Mutational analysis of a nanobody designed against a GNAT acetyltransferase

The target is a bacterial N-acetyltransferase of the GNAT superfamily.

Target sequence: MCQIRKCSAADFERVVTLLRQLWPTKSLDQKRLKTVWDRALTNSSQHLICAIDGGDLVGFASMSIKNNLWAEGFLGHVDELIVTENSRGQGIGTALVEHLVGIAEQAGCVRLELDSAFHREEAHGFYESKGFKQRAYMFTRVL

Starting nanobody (VHH), numbered sequentially along the chain: DVQLQASGGGSVQAGGSLRLSCVASQNIDSFDSMGWYRQVPGSQRERVALIIKNVSGVAGSVEGRFTISRDNAKNSIYLQMNNLKPEDSAVYYCRADGKNVYWGQGTQVTVSS

The two are predicted to dock like this:
């Protein structure tokens, strides 16, 4: 039985392993990532959610809640969603999304949103099957 | 059409345990998800637990105390409720999402201090 729960400080290293699968070409600075992780664990507007199967961490999702003028309310922004390759197709991704939906609803969010890279077409199909709609481009500028 | 029958509610003292059962009139593998909700008079129903295939989760307020499970052979889901608190007192409903959304009739849980 796979269980969805809040991540704890002890989950960091195993979550990093999943993040490397999500970002296979990104050079991760694990010390800086730990700093971000520790901030998120103590921030009431950030939610880090782990999927555990037989003691193994097989999935991870994260969400930030923000106060938003356009939405006239709170928005939940899904920052990461990853299921380890060997555990895909078992409903873990769906369960992670629905868990975040529950948190967002309880917090009074009026909308849940995310960004997905153009090349992630399978992820796009997944999110659309969960009720997300493509809405806008994301523009970035390095500072 | 689809019937969900919830049972197992009752009165217990704080710290006690109860196990709720929800029996479906059809094979529960046919649903996309099943779960437990609760409602206190004057409030909206809130989700307490969700199960999708063999993946489960519970609301943060009951994490570590409540566990959802399924038994496909009995077309049932269960909610094991441990270390009950007075604030857990509510009518509990099971729900299944499939072709439509289906709700069971509620079962009352009352936790006295």
């Amino acid at each position: 039985m796979c269980q969805i729960r809040k991540c704890s400080a002890a989950d960091f290293e195993r979550v990093v392993t999943l993040l490397r699968q999500l970002w296979p070409t990104k050079s991760l600075d694990q010390k800086r990532l730990k700093t971000v992780w520790d901030r998120a664990l103590t921030n009431s507007s950030q939610h880090l959610i782990c999927a555990i199967d037989g003691g193994d961490l097989v999935g991870f999702a994260s969400m930030s809640i923000k106060n938003n003028l356009w939405a006239e309310g709170f928005l939940g922004h899904v920052d990461e969603l990853i299921v380890t390759e060997n555990s895909r197709g078992q409903g873990i991704g769906t369960a992670l999304v629905e868990h975040l939906v529950g948190i967002a609803e309880q917090a009074g969010c009026v909308r849940l949103e995310l960004d997905s890279a153009f090349h992630r077409e399978e992820a796009h199909g997944f999110y659309e099957s969960k009720g997300f709609k493509q809405r806008a481009y994301m523009f970035t500028r390095v500072l | 059409d689809v019937q969900l029958q919830a049972s197992g509610g009752g009165s217990v003292q704080a710290g006690g345990s109860l196990r709720l059962s929800c029996v479906a009139s059809q094979n529960i593998d046919s649903f996309d998800s099943m779960g437990w909700y609760r409602q206190v008079p004057g409030s909206q129903r809130e989700r307490v637990a969700l199960i999708i295939k063999n993946v489960s989760g519970v609301a943060g307020s009951v994490e570590g105390r409540f566990t959802i499970s399924r038994d496909n052979a009995k077309n049932s889901i269960y909610l094991q409720m441990n270390n009950l608190k007075p604030e857990d007192s509510a009518v509990y409903y099971c729900r299944a999402d499939g072709k439509n959304v289906y709700w069971g009739q509620g079962t009352q849980v009352t936790v006295s201090s």

All structures and binding effects are computed rather than measured, and they may be mistaken.

Round 1. Val58Ala, in the binder's CDR2, has a strongly unfavorable predicted effect on binding. Val58 only grazes target His99, yet the alanine variant cannot be placed on the target with confidence. So small a contact does not explain so large a loss. One possibility is that the branched valine side chain helps hold CDR2 in shape. The starting sequence remains the working design.

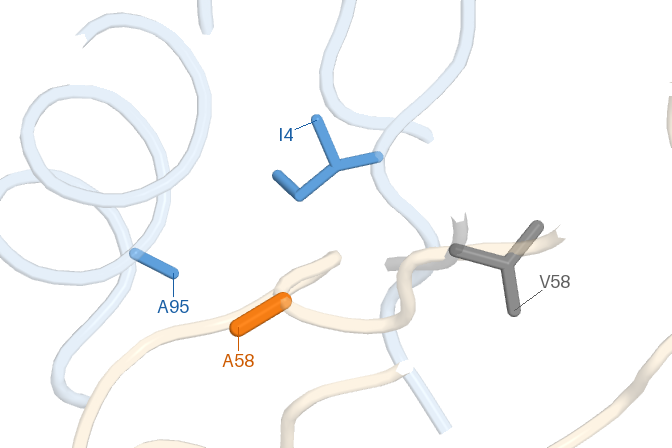
Val58Ala, laid onto the earlier design's pose, with the old side chain in gray, the new one in orange and target Ile4 and Ala95 in blue. Only one of the repeated predictions is pictured each time, with dashes for its possible hydrogen bonds; the description keeps to bonds found in a majority of the models.

Round 2. In terms of binding the target, Lys53Gln is predicted to make the binder inferior to the working design. Lys53, in CDR2, hydrogen-bonds to the backbone of Gly89 and rests against Gln90, both in a target loop. Glutamine keeps the contact with Gln90 but loses the hydrogen bond. A longer, positively charged side chain is probably better able to reach the backbone carbonyl there. Lys53 stays.

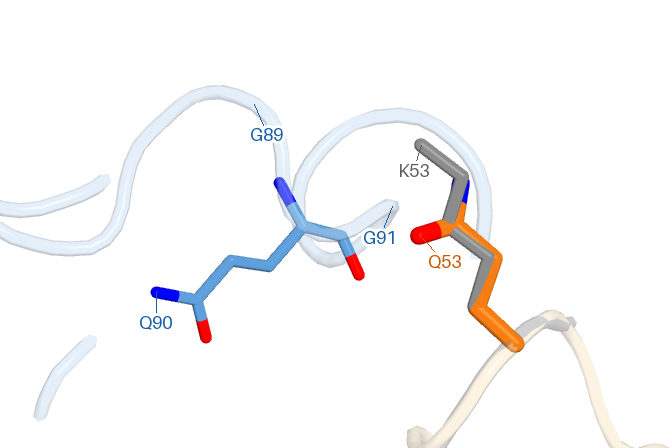
Lys53Gln beside target Gly89, Gln90 and Gly91.

Round 3. If the binder carries Gly57Met, it is expected to bind the target less strongly. Gly57 of CDR2 makes only marginal contact with target Ile4. Methionine lies against that strand residue and also against Ala95, Glu98 and His99 of the target helix, while binder Ser56 gains a hydrogen bond to the backbone of target Cys2. The added contacts bring no benefit, perhaps because a long, flexible side chain fits awkwardly between strand and helix. The mutation is dropped.

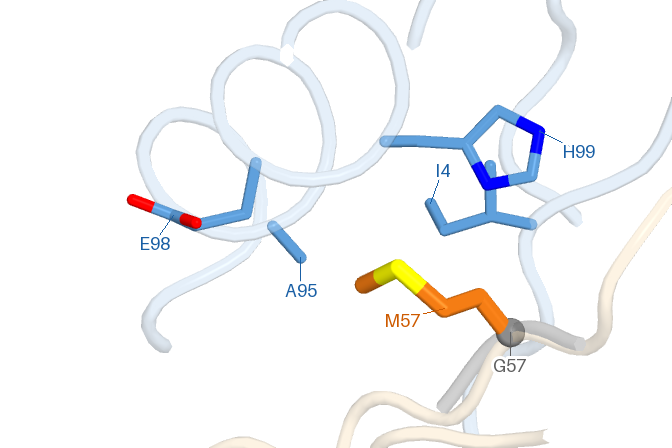
Gly57Met with target Ile4, Ala95, Glu98 and His99.

Round 4. For Asn54Thr, the computed effect on binding is highly unfavorable. Asn54 of CDR2 forms a main-chain hydrogen bond with the backbone of target Cys2, and the threonine variant has no reliable bound arrangement. Since that bond does not involve the side chain, the cause is probably indirect. Threonine branches at its beta carbon and may disfavor the backbone conformation needed here. Asn54 is retained.

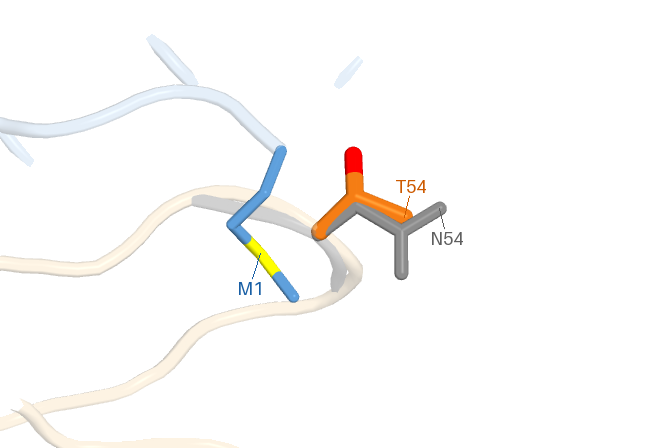
Asn54Thr near target Met1.

Round 5. In modelled binding, Gly57Ala makes the binder far superior to the working design. Where glycine scarcely reaches target Ile4, the new methyl group sits against both Ile4 and His99 of the target. The gain comes even though binder framework residue Arg47 loses its salt bridge with target Glu98. Taken with the methionine result, this suggests a small space that a methyl group fills well, and alanine may also stiffen the loop. Ala57 enters the working design.

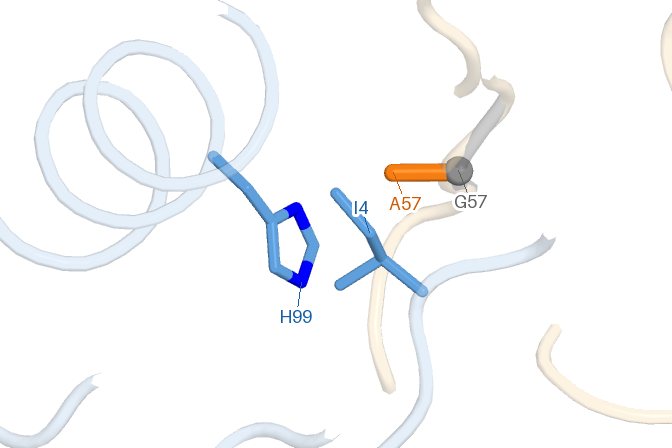
Gly57Ala with target Ile4 and His99.

Round 6. With Ile52Leu and Ser56Asp together, the binder is expected to bind much less strongly. In the working design, Ile52 of CDR2 lies on target helix residues Thr94, Ala95 and Glu98, and the Ser56 backbone pairs with that of target Cys2 and Ile4. The double mutant yields no dependable complex. Leucine may fit the helix differently, or aspartate, a poor strand former, may disturb the pairing, but the two effects cannot be separated. Neither mutation is kept.

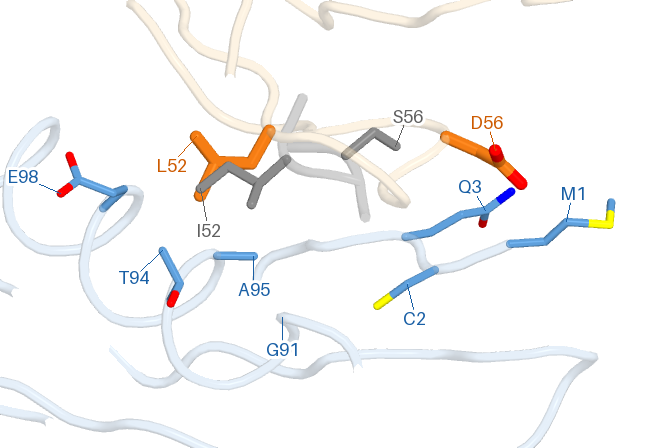
Ile52Leu and Ser56Asp with target Met1, Cys2, Gln3, Thr94, Ala95 and Glu98.

Round 7. Ser56His alone has a strongly unfavorable predicted effect. Serine supports main-chain hydrogen bonds to target Cys2 and Ile4, whereas the histidine variant settles into no clear position on the target. The side chain at position 56 therefore appears to matter even though those bonds come from the backbone. The contacts do not reveal why histidine fares so poorly, and Ser56 stays.

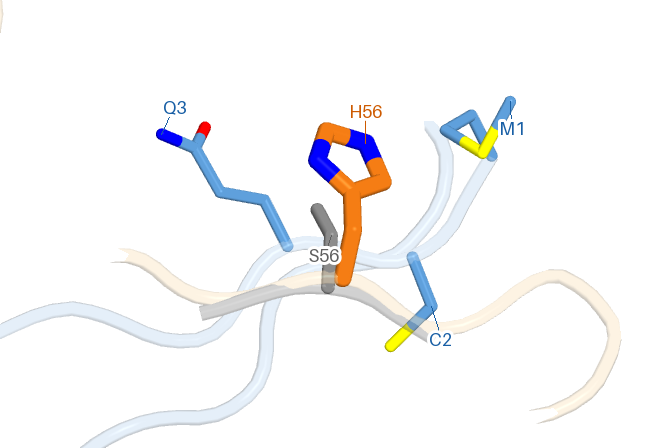
Ser56His beside target Met1, Cys2 and Gln3.

Round 8. As a pair, Asn54Arg and Ala57Ile are predicted to make the binder far inferior to the working design. Arg54 keeps the backbone bond to target Cys2, adds a salt bridge with target Asp53, and both touches and hydrogen-bonds to target Gln90. Ile57 reaches target Glu98 as well as Ile4 and His99. Elsewhere in the binder, Arg47 regains its salt bridge and Val55 meets target Gly91, but framework Glu63 loses its hydrogen bond to the backbone of target Lys6. A bulky residue at position 57 may shift the binder, which would agree with round 3, although this round isolates neither mutation. The pair is discarded.

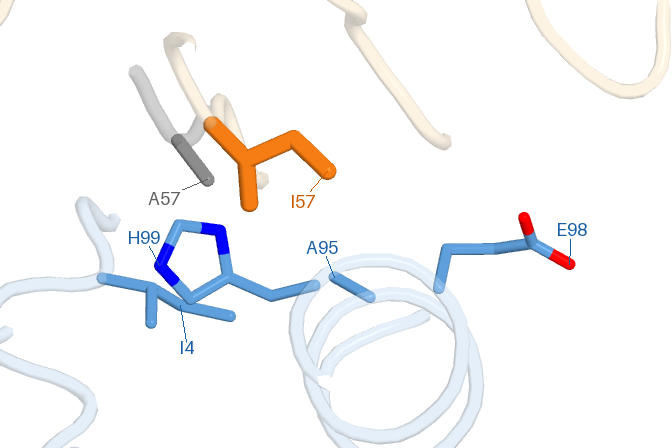
Ala57Ile with target Ile4, Ala95, Glu98 and His99.

Round 9. If Ile51Arg and Val55Gln are introduced into CDR2, the binder is expected to bind far more weakly. Ile51 contacts target Met1, and Val55 nestles among target Cys2, Ile4, Ile92 and Ala95, a nonpolar patch shared by strand and helix. No trustworthy bound structure emerges for the variant. Burying a polar amide in that patch is a plausible cost, but the charge at position 51 could also contribute. Ile51 and Val55 remain.

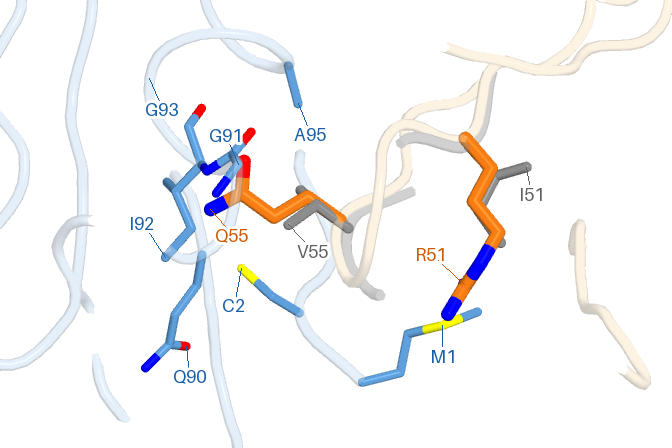
Val55Gln and Ile51Arg, laid onto the earlier design's pose, with target residues including Met1, Cys2, Ile92 and Ala95.

Round 10. The computed effect of Ser56Gln is highly unfavorable for binding. Glutamine preserves the backbone pairing with target Cys2 and Ile4, lies against target Met1 and Gln3, and hydrogen-bonds to Gln3. Binder Arg47 recovers its salt bridge with target Glu98, while binder Ile52 loses contact with that same residue. These changes look mostly helpful and do not account for the size of the loss. The working design is unchanged.

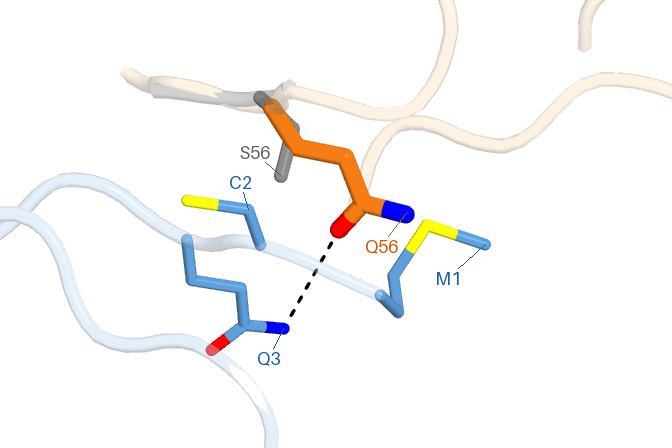
Ser56Gln beside target Met1, Cys2 and Gln3.

Round 11. In terms of predicted binding, Leu50Phe with Asn54Arg makes the binder superior to the working design. Leu50 of CDR2 rests only on target Glu98, whereas the phenylalanine ring covers Ala95, Glu98 and His99 of the helix. Arg54 makes the same backbone bond to target Cys2 as asparagine, and the salt bridge between binder Arg47 and target Glu98 returns. Broader coverage of the helix is a plausible source of the gain, but neither mutation is tested alone. Both are carried forward.

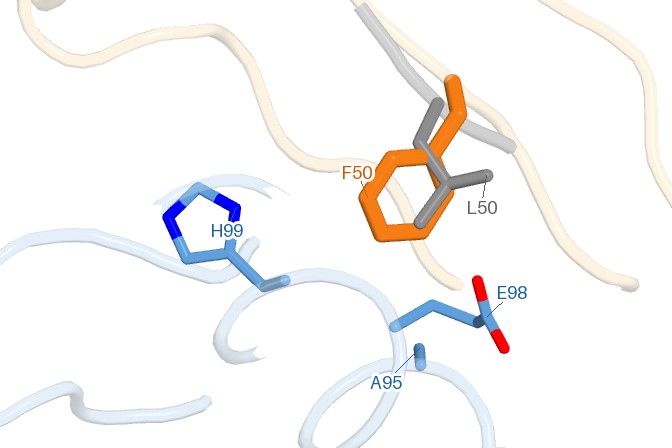
Leu50Phe with target Ala95, Glu98 and His99.

Round 12. If the binder then takes Phe50Arg, it is expected to bind much less strongly. Arg50 contacts target Glu98 and forms a salt bridge with it, but gives up target Ala95 and His99. Binder Arg47 loses its own bridge to Glu98, and binder Lys53 no longer rests on target Gln90. The new arginine thus seems to displace an existing charge pair while sacrificing nonpolar contact with the helix. Phe50 stays.

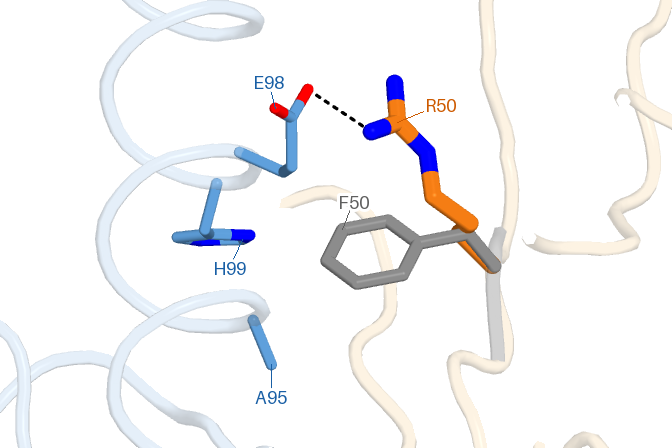
Phe50Arg with target Ala95, Glu98 and His99.

Round 13. Ser56Trp has a favorable predicted effect on binding. The backbone pairing with target Cys2 and Ile4 persists, and the indole ring now lies over target Met1 and Gln3. Binder Arg54 also gains a salt bridge with target Asp53. Glutamine reaches the same target residues in round 10 without benefit, so a broad, rigid, largely nonpolar ring may cover this surface better than an amide or the smaller, more polar histidine. Those variants lack Phe50 and Arg54, however, and the background may matter. Trp56 joins the working design.

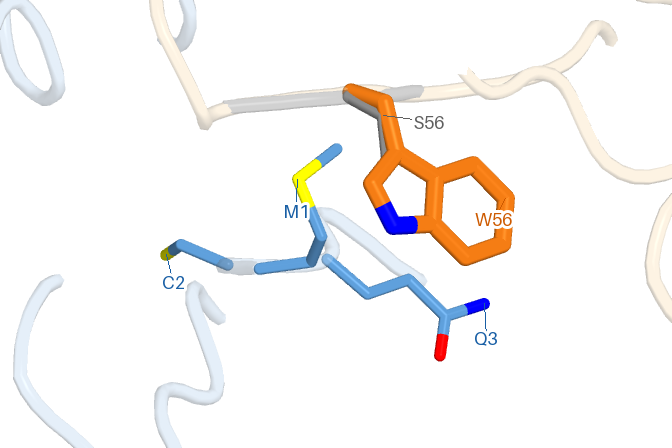
Ser56Trp beside target Met1, Cys2 and Gln3.

Round 14. Lys53Arg leaves the binder roughly on par with the working design in modelled binding. By this stage Lys53 only brushes target Gly89, Gln90 and Gly91. Arginine restores the hydrogen bond to the Gly89 backbone and the contact with Gln90, with no clear advantage. Either long, basic side chain appears acceptable beside this loop, and Lys53 is retained.

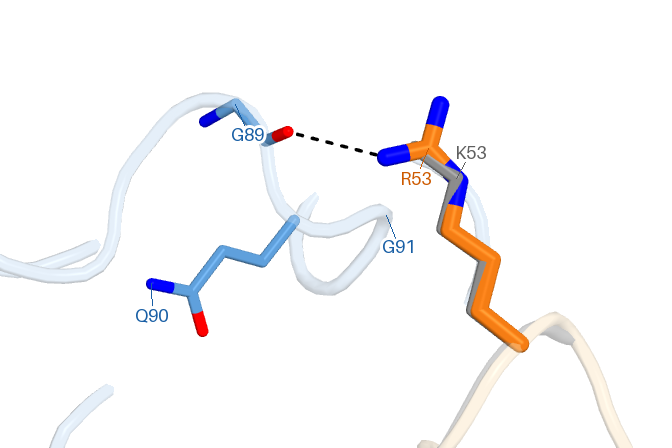
Lys53Arg beside target Gly89, Gln90 and Gly91.

Round 15. With Ile52Gln and Trp56Tyr, the binder is expected to bind far less strongly. Gln52 barely reaches target Thr94, Ala95 and Glu98, against which isoleucine sits closely. Tyr56 keeps the backbone pairing and contacts target Met1, Cys2 and Gln3, and binder Glu46 gains a hydrogen bond to target Gln106. The loss of nonpolar packing at position 52 offers a likely explanation, although a cost from the smaller ring at position 56 cannot be excluded. Neither mutation is kept.

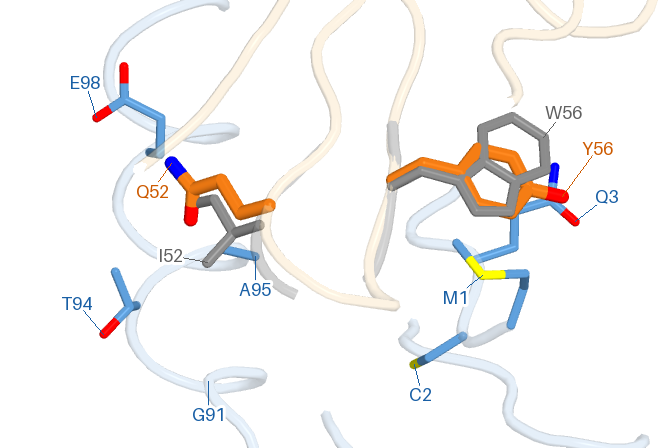
Trp56Tyr and Ile52Gln with target Met1, Cys2, Gln3, Thr94, Ala95 and Glu98.

The best design overall is that of round 13, carrying Leu50Phe, Asn54Arg, Ser56Trp and Gly57Ala. It is predicted to bind far better than the starting nanobody, and its interface is modelled with confidence.

Final sequence: DVQLQASGGGSVQAGGSLRLSCVASQNIDSFDSMGWYRQVPGSQRERVAFIIKRVWAVAGSVEGRFTISRDNAKNSIYLQMNNLKPEDSAVYYCRADGKNVYWGQGTQVTVSS

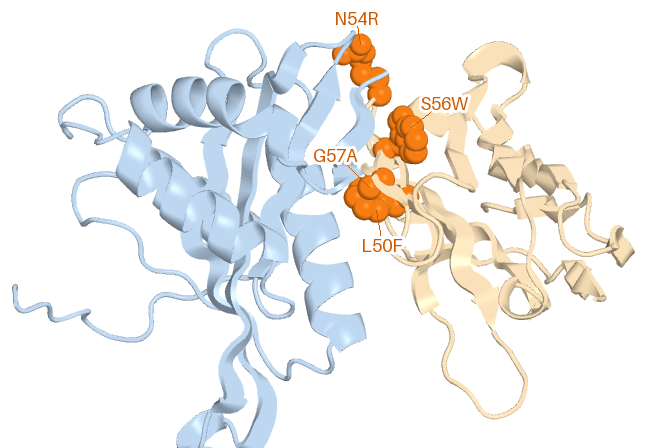
The whole final complex, with the target in pale blue, the binder in pale orange and the side chains that differ from the start as orange spheres.

Against this target, the predictions favor a CDR2 that pairs with the N-terminal strand while covering the neighboring helix. On the strand side, the backbones of binder residues 54 and 56 hydrogen-bond to target Cys2, and residue 56 also bonds to Ile4. Tryptophan is the best side chain tried at position 56, lying over target Met1 and Gln3. Binder Ile51 also contacts Met1, and arginine at position 54 can reach target Asp53.

Toward the helix, the predictions favor nonpolar binder side chains of suitable size: phenylalanine at 50 across target Ala95, Glu98 and His99, isoleucine at 52 beside Thr94 and Ala95, valine at 55 in the patch between strand and helix, and a small alanine at 57 against Ile4 and His99. Around this core, they favor lysine or arginine at binder position 53 and valine at 58. Framework Arg47 and Glu63, which are never mutated, add polar links to target Glu98 and the Lys6 backbone, respectively.

The predictions disfavor arginine at binder position 50, glutamine at 53, threonine at 54, histidine or glutamine at 56, methionine at 57 and alanine at 58. Polar replacements at 51, 52 and 55, leucine at 52, aspartate or tyrosine at 56 and isoleucine at 57 also fare poorly, though each is seen only in a double mutant. Extra contacts alone are a poor guide, since several variants gain them and are still predicted to bind less well.